A three-helix minibinder against a response regulatory domain

The starting design is a 67-residue minibinder that lays its first two helices against a response regulatory domain-containing protein from Candidatus Magasanikbacteria, with a small contribution from the third. Every structure and every verdict on binding here comes from computation, not from experiment.

Target sequence: MPAAKKKILIVEDDVFSLRLYSSRFTQEGFDVIETPEGNVVMRLAEQNKPDIFIVDIMLQDGNGFEIIKDIRADAAFKKTPIVILSNLGQERDIEEGLHLGANEYFVKSNTRLQEIVDTVKRLVE

Starting binder sequence: MDREVARAAVERFRRVVKRYRERPSEELANEIIFKLLALVELIEDAKTPEEAEFYKRVYEKLLALLQ

A model of the two together, with the target as the first chain:
């Protein structure tokens, strides 16, 4: 009798990255909602009520920091975990993401996928 | 992943490499490295030999753009 699947919303506009994360989290038992478009995130969040967000800061149609602000401005998601996955790795960017309310910040090029998976699982416990 | 989506992704990678060559930066290098690593993992995690071959062909196209 399995517990209801946790829902994860992944915002990533690189098709290879999005495919990789979506496939892996599906394999790990998550219900995955994915979008390459930052401007639909809040609509998808309201429709699906995700248990956790993964947000890339570097999006073609916007700035992932604005997405984090939008999520935290919504009372429904004020405490919902947010994990940042980005190639922006400067201390200033990391500090800004965490200040806006993200729970973790990973730099994609130097973080193993398993580490991201383990962190996501811990955050949705 | 269908051929049209793969073609667009390869073209996006071409633009990243062009930008890197014109003005190198750590950010662009990280993007190039991560895209290659993501494809390696997609090859390794592929569910069928056909899917693995598809990602391998894309990976080879990306490597060719670095030459």
């Amino acid at each position: 009798m399995p517990a209801a699947k946790k829902k994860i919303l992944i915002v990533e506009d690189d098709v290879f990255s999005l495919r990789l994360y979506s496939s892996r989290f599906t394999q790990e038992g998550f219900d995955v909602i994915e979008t390459p478009e930052g401007n639909v995130v809040m609509r998808l969040a309201e429709q699906n009520k995700p248990d956790i967000f993964i947000v890339d800061i570097m999006l073609q149609d916007g700035n992932g920091f604005e997405i984090i602000k939008d999520i935290r401005a919504d009372a429904a998601f004020k405490k919902t975990p947010i994990v940042i996955l980005s190639n922006l790795g400067q201390e200033r960017d990391i500090e800004e993401g965490l200040h806006l309310g993200a729970n973790e910040y990973f730099v994609k090029s130097n973080t193993r996928l398993q580490e991201i998976v383990d962190t996501v699982k811990r955050l949705v416990e | 992943m269908d051929r049209e989506v793969a073609r667009a992704a390869v073209e996006r990678f071409r633009r990243v490499v062009k930008r890197y060559r014109e003005r190198p930066s750590e950010e662009l290098a990280n993007e190039i490295i991560f895209k290659l690593l993501a494809l390696v993992e997609l090859i390794e995690d592929a569910k069928t030999p056909e899917e693995a071959e598809f990602y391998k062909r894309v990976y080879e196209k990306l490597l060719a753009l670095l030459q």

A hydrophobic patch centers on the target's Phe16, which meets Ala9, Leu39, Leu42 and Val58 of the binder. Nearby, the binder's Arg12 and Lys35 form salt bridges with the target's Asp13 and Asp14, respectively. Helix 2 also runs along the target's loops, where the binder's Glu27, Asn30 and Phe34 reach the region around Asn87, Leu88, Lys108 and Ser109. Each variant is made from the running best, initially this design, and compared with it.

Serine in place of Glu26, in binder helix 2, leaves predicted binding about the same. The glutamate has no lasting contact with the target, and the shorter serine only grazes the target's Gln90. The binder's Arg12 also loses its contact with the target's Gln60, at no evident cost. Position 26 seems peripheral, and the starting design stays.

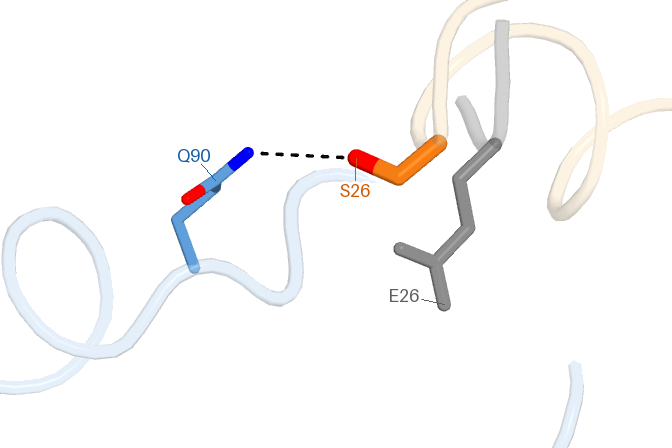
Serine in place of Glu26 near the target's Gln90, with the old side chain gray, the new one orange and target residues blue. Each close-up shows one of several predicted models, with close polar atoms joined by dashes; the description keeps to bonds found in a majority of the models.

With methionine in place of Ile32, also in helix 2, computed binding is essentially unchanged. Neither side chain holds a contact with the target, so exchanging one hydrophobic residue for another probably matters little here. The contact between the binder's Arg12 and the target's Gln60 again drops out. The substitution is not kept.

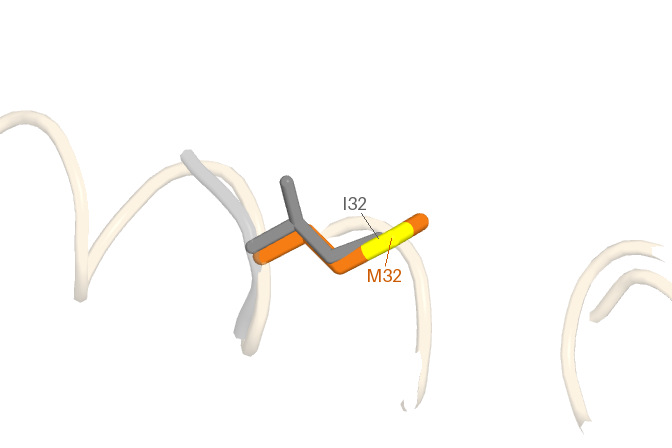
Methionine in place of Ile32, with no target residue close enough to be drawn.

Methionine in place of Leu37, further along helix 2, makes no real difference to predicted binding. The leucine just brushes the target's Ser109, whereas the longer, more flexible methionine settles against it. A nonpolar contact with a small polar residue apparently adds little, and Leu37 remains.

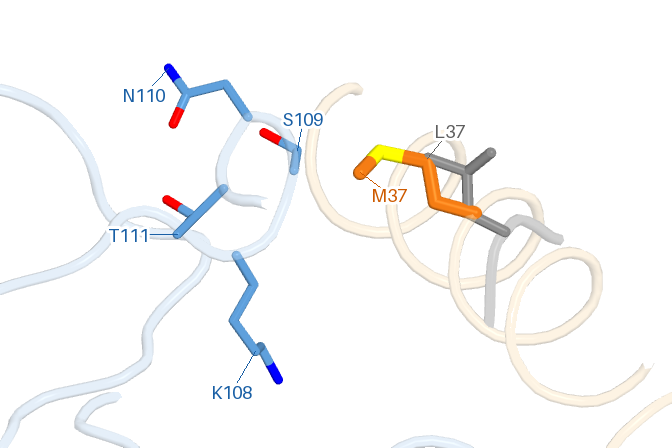
Methionine in place of Leu37 beside the target's Lys108, Ser109, Asn110 and Thr111.

Glycine in place of Tyr55, in helix 3, is predicted to impair binding. The tyrosine makes only glancing contact with the target's Arg19, yet without it the binder cannot be placed reliably on the target. So slight a contact hardly explains the result. Glycine removes a large side chain and favors helices poorly, so the cost may lie in the binder's own fold. Tyr55 is retained.

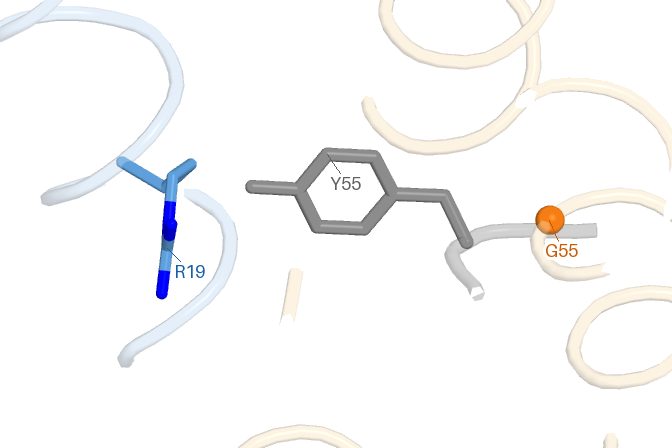
Glycine in place of Tyr55 near the target's Arg19.

A variant with leucine in place of Glu31, alanine in place of Lys35 and alanine in place of Leu39, all in helix 2, is a poorer predicted binder. In the starting design these residues respectively skim the target's Asn87, pair with its Asp14 and rest against its Phe16. The variant has no dependable docked position. Alanine can neither form the salt bridge nor cover a ring as leucine does, but the blame cannot be divided among the three substitutions. None is carried forward.

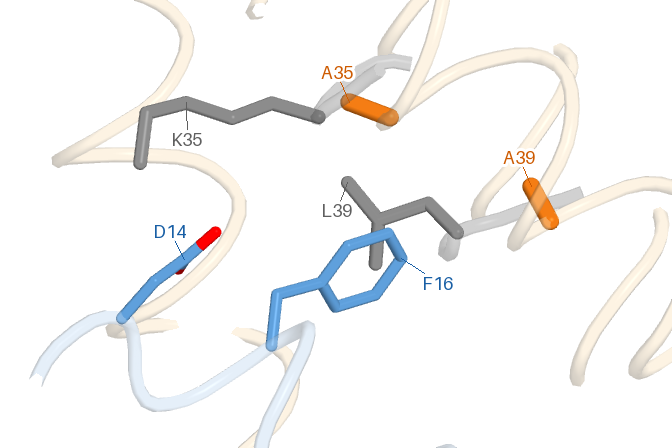
Alanine in place of Lys35 and of Leu39, with the target's Asp14 and Phe16.

Computed binding goes down with histidine in place of Arg12 in helix 1, methionine in place of Leu39 in helix 2 and phenylalanine in place of Tyr55 in helix 3. Arg12 had bound both the side chain and the backbone of the target's Asp13 and leaned on Gln60, while the other two residues met the target's Phe16 and, faintly, Arg19. How the variant docks is uncertain. Histidine is shorter than arginine and mostly uncharged, which could matter beside an aspartate, but its effect is not isolated. The starting design remains the running best.

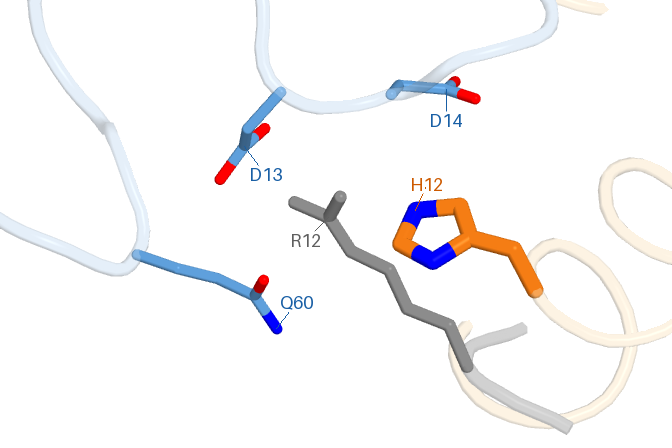
Histidine in place of Arg12 next to the target's Asp13, Asp14 and Gln60.

With arginine in place of Lys35, in helix 2, predicted binding is much stronger. The lysine paired with the target's Asp14; the arginine forms a salt bridge with Asp13 while lying against Asp14. Hydrogen bonds also appear from the binder's Glu27 to the target's Gln90 and from the binder's Glu31 to the target's Asn87. Both side chains are positive, so the gain probably reflects the reach and broad guanidinium group of arginine, which may seat the helix better against this acidic loop. This variant becomes the running best.

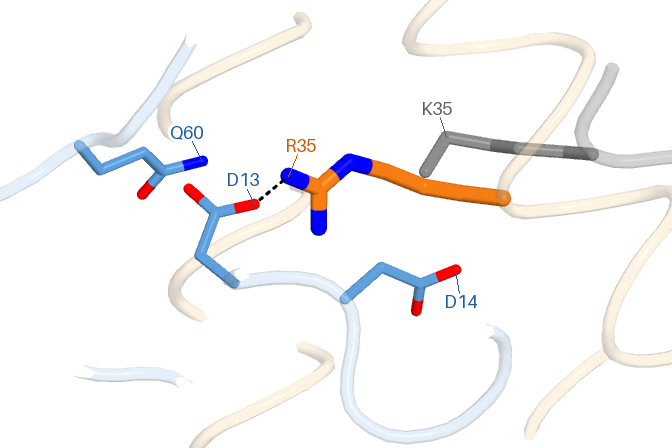
Arginine in place of Lys35 with the target's Asp13, Asp14 and Gln60.

Leucine in place of Glu31, now on its own, makes a far poorer predicted binder. In the running best, this helix 2 glutamate hydrogen-bonds to the target's Asn87 and lies against Met58, although it is also close to the like charges of the target's Asp13 and Asp56. With leucine, no trustworthy arrangement of the complex emerges. Any relief from charge repulsion seems outweighed by putting a nonpolar group in largely polar surroundings. Glu31 stays.

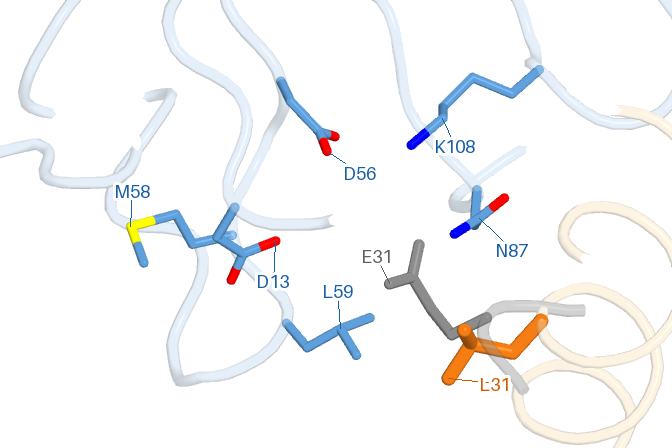
Leucine in place of Glu31 among the target's Asp13, Asp56, Met58, Leu59, Asn87 and Lys108.

Computed binding holds roughly level with arginine in place of Leu37. In this version of the complex, neither side chain keeps up a contact with the target, so the added charge appears to have nothing to act on. The running best is unchanged.

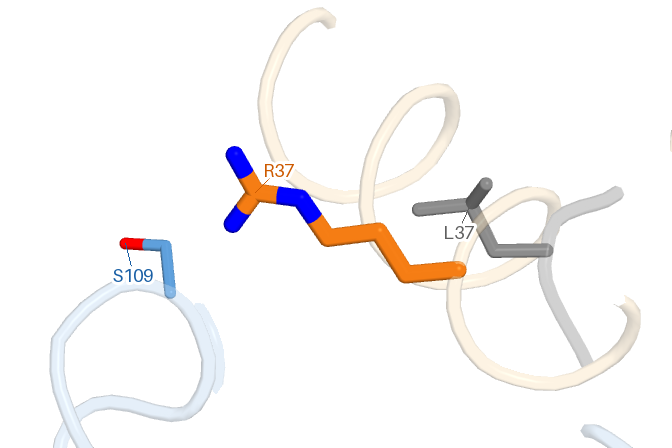
Arginine in place of Leu37 near the target's Ser109.

Predicted binding is weaker with lysine in place of Glu27, early in helix 2. The glutamate lies against the target's Met58 and Leu88 and hydrogen-bonds to Gln90, and the lysine keeps only the Leu88 contact. The hydrogen bond from the binder's Glu31 to the target's Asn87 goes too. Lysine cannot accept a hydrogen bond as glutamate does, and the charge reversal plausibly loosens this end of the helix. It is dropped.

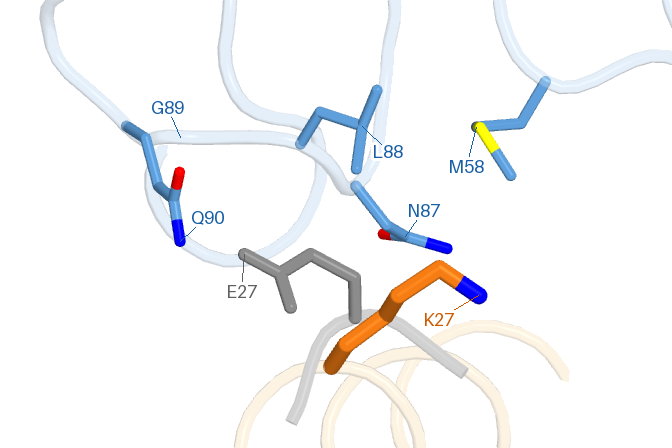
Lysine in place of Glu27 by the target's Met58, Asn87, Leu88, Gly89 and Gln90.

Leucine in place of Phe34, in the middle of helix 2, gives a comparable predicted binder. Both side chains rest against the target's Lys108. In this pose a medium-sized hydrophobic group seems to serve as well as an aromatic ring, but it brings no advantage, and Phe34 is kept.

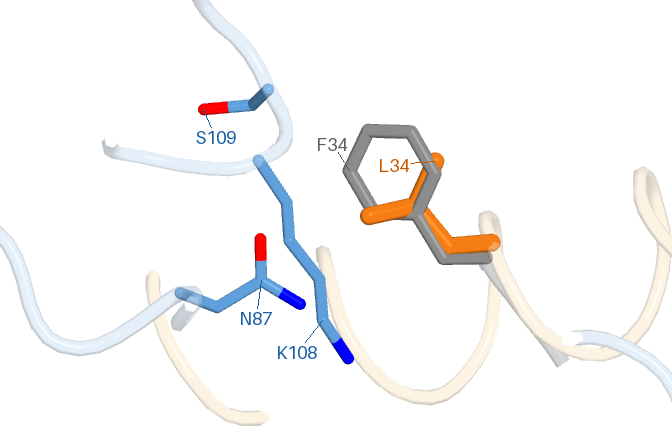
Leucine in place of Phe34 with the target's Asn87, Lys108 and Ser109.

Glutamine in place of Arg12, in helix 1, is predicted to improve binding. In the running best, Arg12 no longer has its original salt bridge and instead meets the target's Gln60, through side-chain contact and a backbone hydrogen bond. Glutamine stays against Gln60 and hydrogen-bonds to the backbone of the target's Asp13, while the binder's Val5 and Phe54 come into contact with the target's Phe16. With Arg35 now pairing with Asp13, a neutral hydrogen-bonding residue may be enough here in this pose. The running best now carries Gln12 and Arg35.

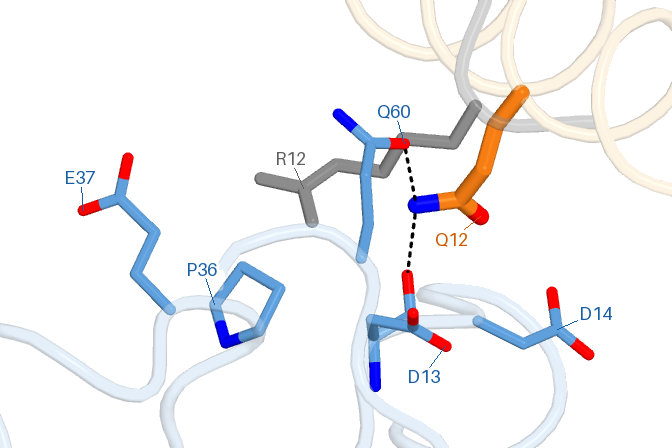
Glutamine in place of Arg12 with the target's Asp13, Asp14, Pro36, Glu37 and Gln60.

Computed binding goes down sharply with leucine in place of Ala9, in helix 1. The alanine sits against the target's Phe16; the leucine touches Val15 as well, and the binder shifts. Its Val5 moves from the target's Phe16 to Arg19, its Gln12 leaves the target's Gln60 for Val15, and its Arg15 loses a hydrogen bond to Gln60. The extra bulk seems to push helix 1 out of an arrangement that suits this particular sequence. The variant is set aside.

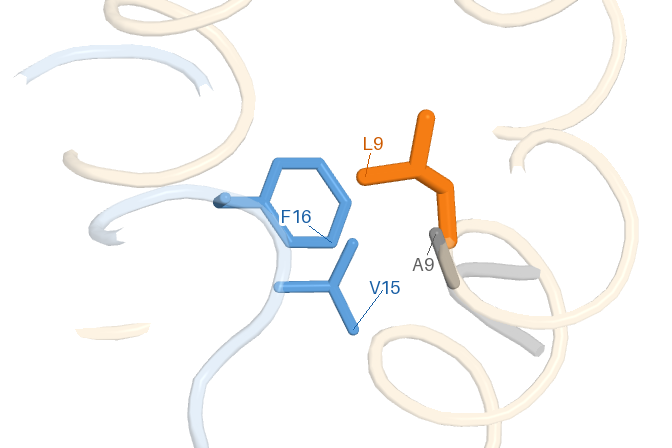
Leucine in place of Ala9 with the target's Val15 and Phe16, the old binder being laid onto the new pose.

Together, glutamine in place of Arg15 in helix 1, with tyrosine in place of Leu39 and glycine in place of Leu42 in helix 2, are predicted to impair binding severely. The binder's Arg15 had hydrogen-bonded to the target's Gln60. Both leucines lay on the target's Phe16, and Leu42 also reached the target's Leu20. The modelling finds no convincing position for the variant. Tyrosine could crowd the hydrophobic patch and glycine could leave a hole in it, though no single cause can be picked out. All three are discarded.

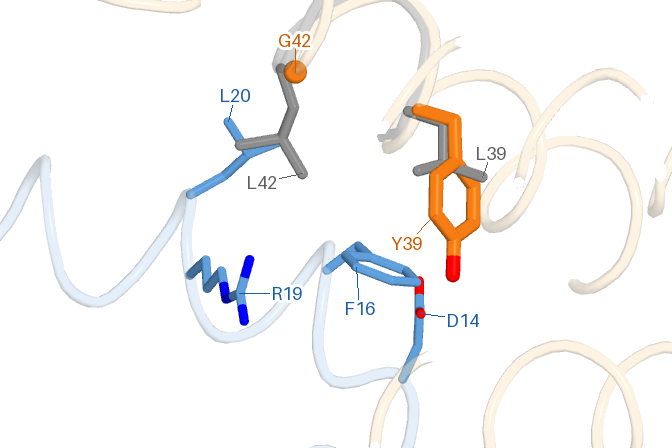
Glycine in place of Leu42 and tyrosine in place of Leu39, laid onto the earlier design's pose, with the target's Asp14, Phe16, Arg19 and Leu20.

Isoleucine in place of Val5 and arginine in place of Gln12, both in helix 1, combined with tyrosine in place of Phe54 in helix 3, make a poorer predicted binder. Residue 5 trades the target's Phe16 for Val15 and Arg19, and Tyr54 lets go of Phe16 without finding another partner. Arg12 keeps none of the glutamine's hold on the target's Asp13 backbone and Gln60. The binder's Glu31 leaves the target's Met58, and some like-charge encounters ease. Reduced cover of Phe16 may contribute, but the substitutions cannot be judged separately. The running best keeps Val5, Gln12 and Phe54.

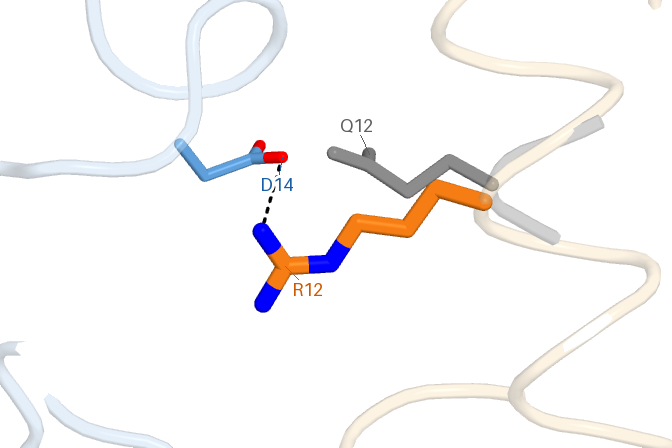
Arginine in place of Gln12 near the target's Asp14, with the old binder laid onto the new pose.

With leucine in place of Ala9, arginine in place of Gln12 and arginine in place of Leu37, predicted binding is stronger. The binder shifts, and Leu9 lies on the target's Phe16 while Arg12 only skims Asp14 and Gln60. Where Leu37 had no regular partner, Arg37 hydrogen-bonds to the backbone of the target's Ser109 and rests against Ser109 and Asn110, despite the nearby positive charge of Arg112. The binder's Met1, Val5 and Ala8 gain contacts with the target's Phe16, Arg19 and Val15, respectively, while the binder's Arg15 and Glu27 release the target's Gln60 and Met58.

Leu9 alone was very costly alongside Gln12, and Arg37 alone was neutral, so the benefit seems to belong to the combination and its new pose. All three substitutions enter the running best, restoring the original arginine at position 12.

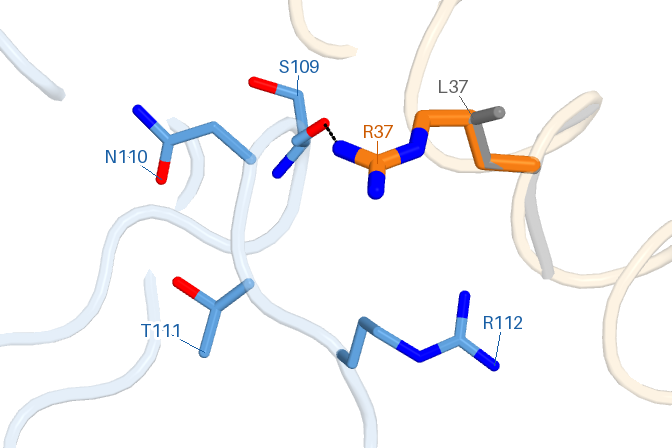
Arginine in place of Leu37 with the target's Ser109, Asn110, Thr111 and Arg112, the old binder being laid onto the new pose.

Methionine in place of Glu31 sends computed binding steeply down. Both side chains lie against the target's Asn87, and the only contact lost is between the binder's Ala8 and the target's Val15, which does little to explain so large a drop. Taken with the leucine result, it suggests that this position is ill suited to nonpolar side chains. Glu31 is retained.

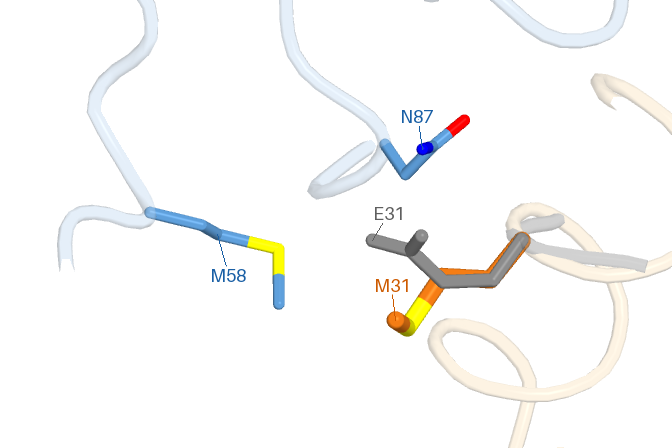
Methionine in place of Glu31 beside the target's Met58 and Asn87.

The best design overall differs from the start by leucine in place of Ala9, arginine in place of Lys35 and arginine in place of Leu37. It is a far better predicted binder than the starting design, and its interface is modelled with confidence.

Final binder sequence: MDREVARALVERFRRVVKRYRERPSEELANEIIFRLRALVELIEDAKTPEEAEFYKRVYEKLLALLQ

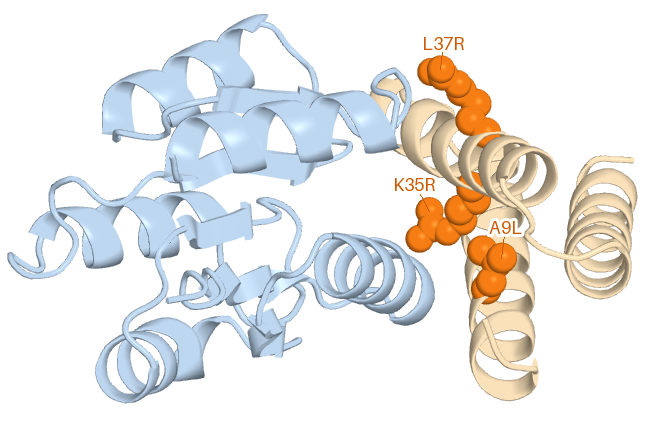
The whole final complex, with the target pale blue, the binder pale orange and the side chains that differ from the start as orange spheres.

The predictions favor a binder that surrounds the target's Phe16 and neighboring Val15 and Leu20 with nonpolar side chains. In the final design these come from Met1, Val5, Ala8 and Leu9 at the front of the chain, and from Phe34, Ala38 and Leu42 in helix 2. Phe34 also reaches the target's Ser17, Tyr21, Lys108 and Ser109, although leucine did as well there in an earlier pose.

Around that patch, the predictions favor polar and charged residues. The clearest single gain is arginine at binder position 35, facing the target's Asp13 and Asp14 and finally pairing with Asp14. The binder's Asn30 and Arg37 hydrogen-bond to the loops carrying the target's Asn87 and Ser109, and its Glu31 lies against Asn87. At the edges, the binder's Asp2 and Glu44 pair with the target's Arg19 and Arg112, and Glu41 bonds to the backbone of the target's Leu113, though none of these acidic residues was varied.

The predictions argue against leucine or methionine at binder position 31, lysine at 27 and glycine at 55, and every combination that altered Leu39 also fared worse. Positions 9, 12 and 37 are best chosen together: Leu9 is favored with Arg12 and Arg37, and strongly disfavored with Gln12 and Leu37.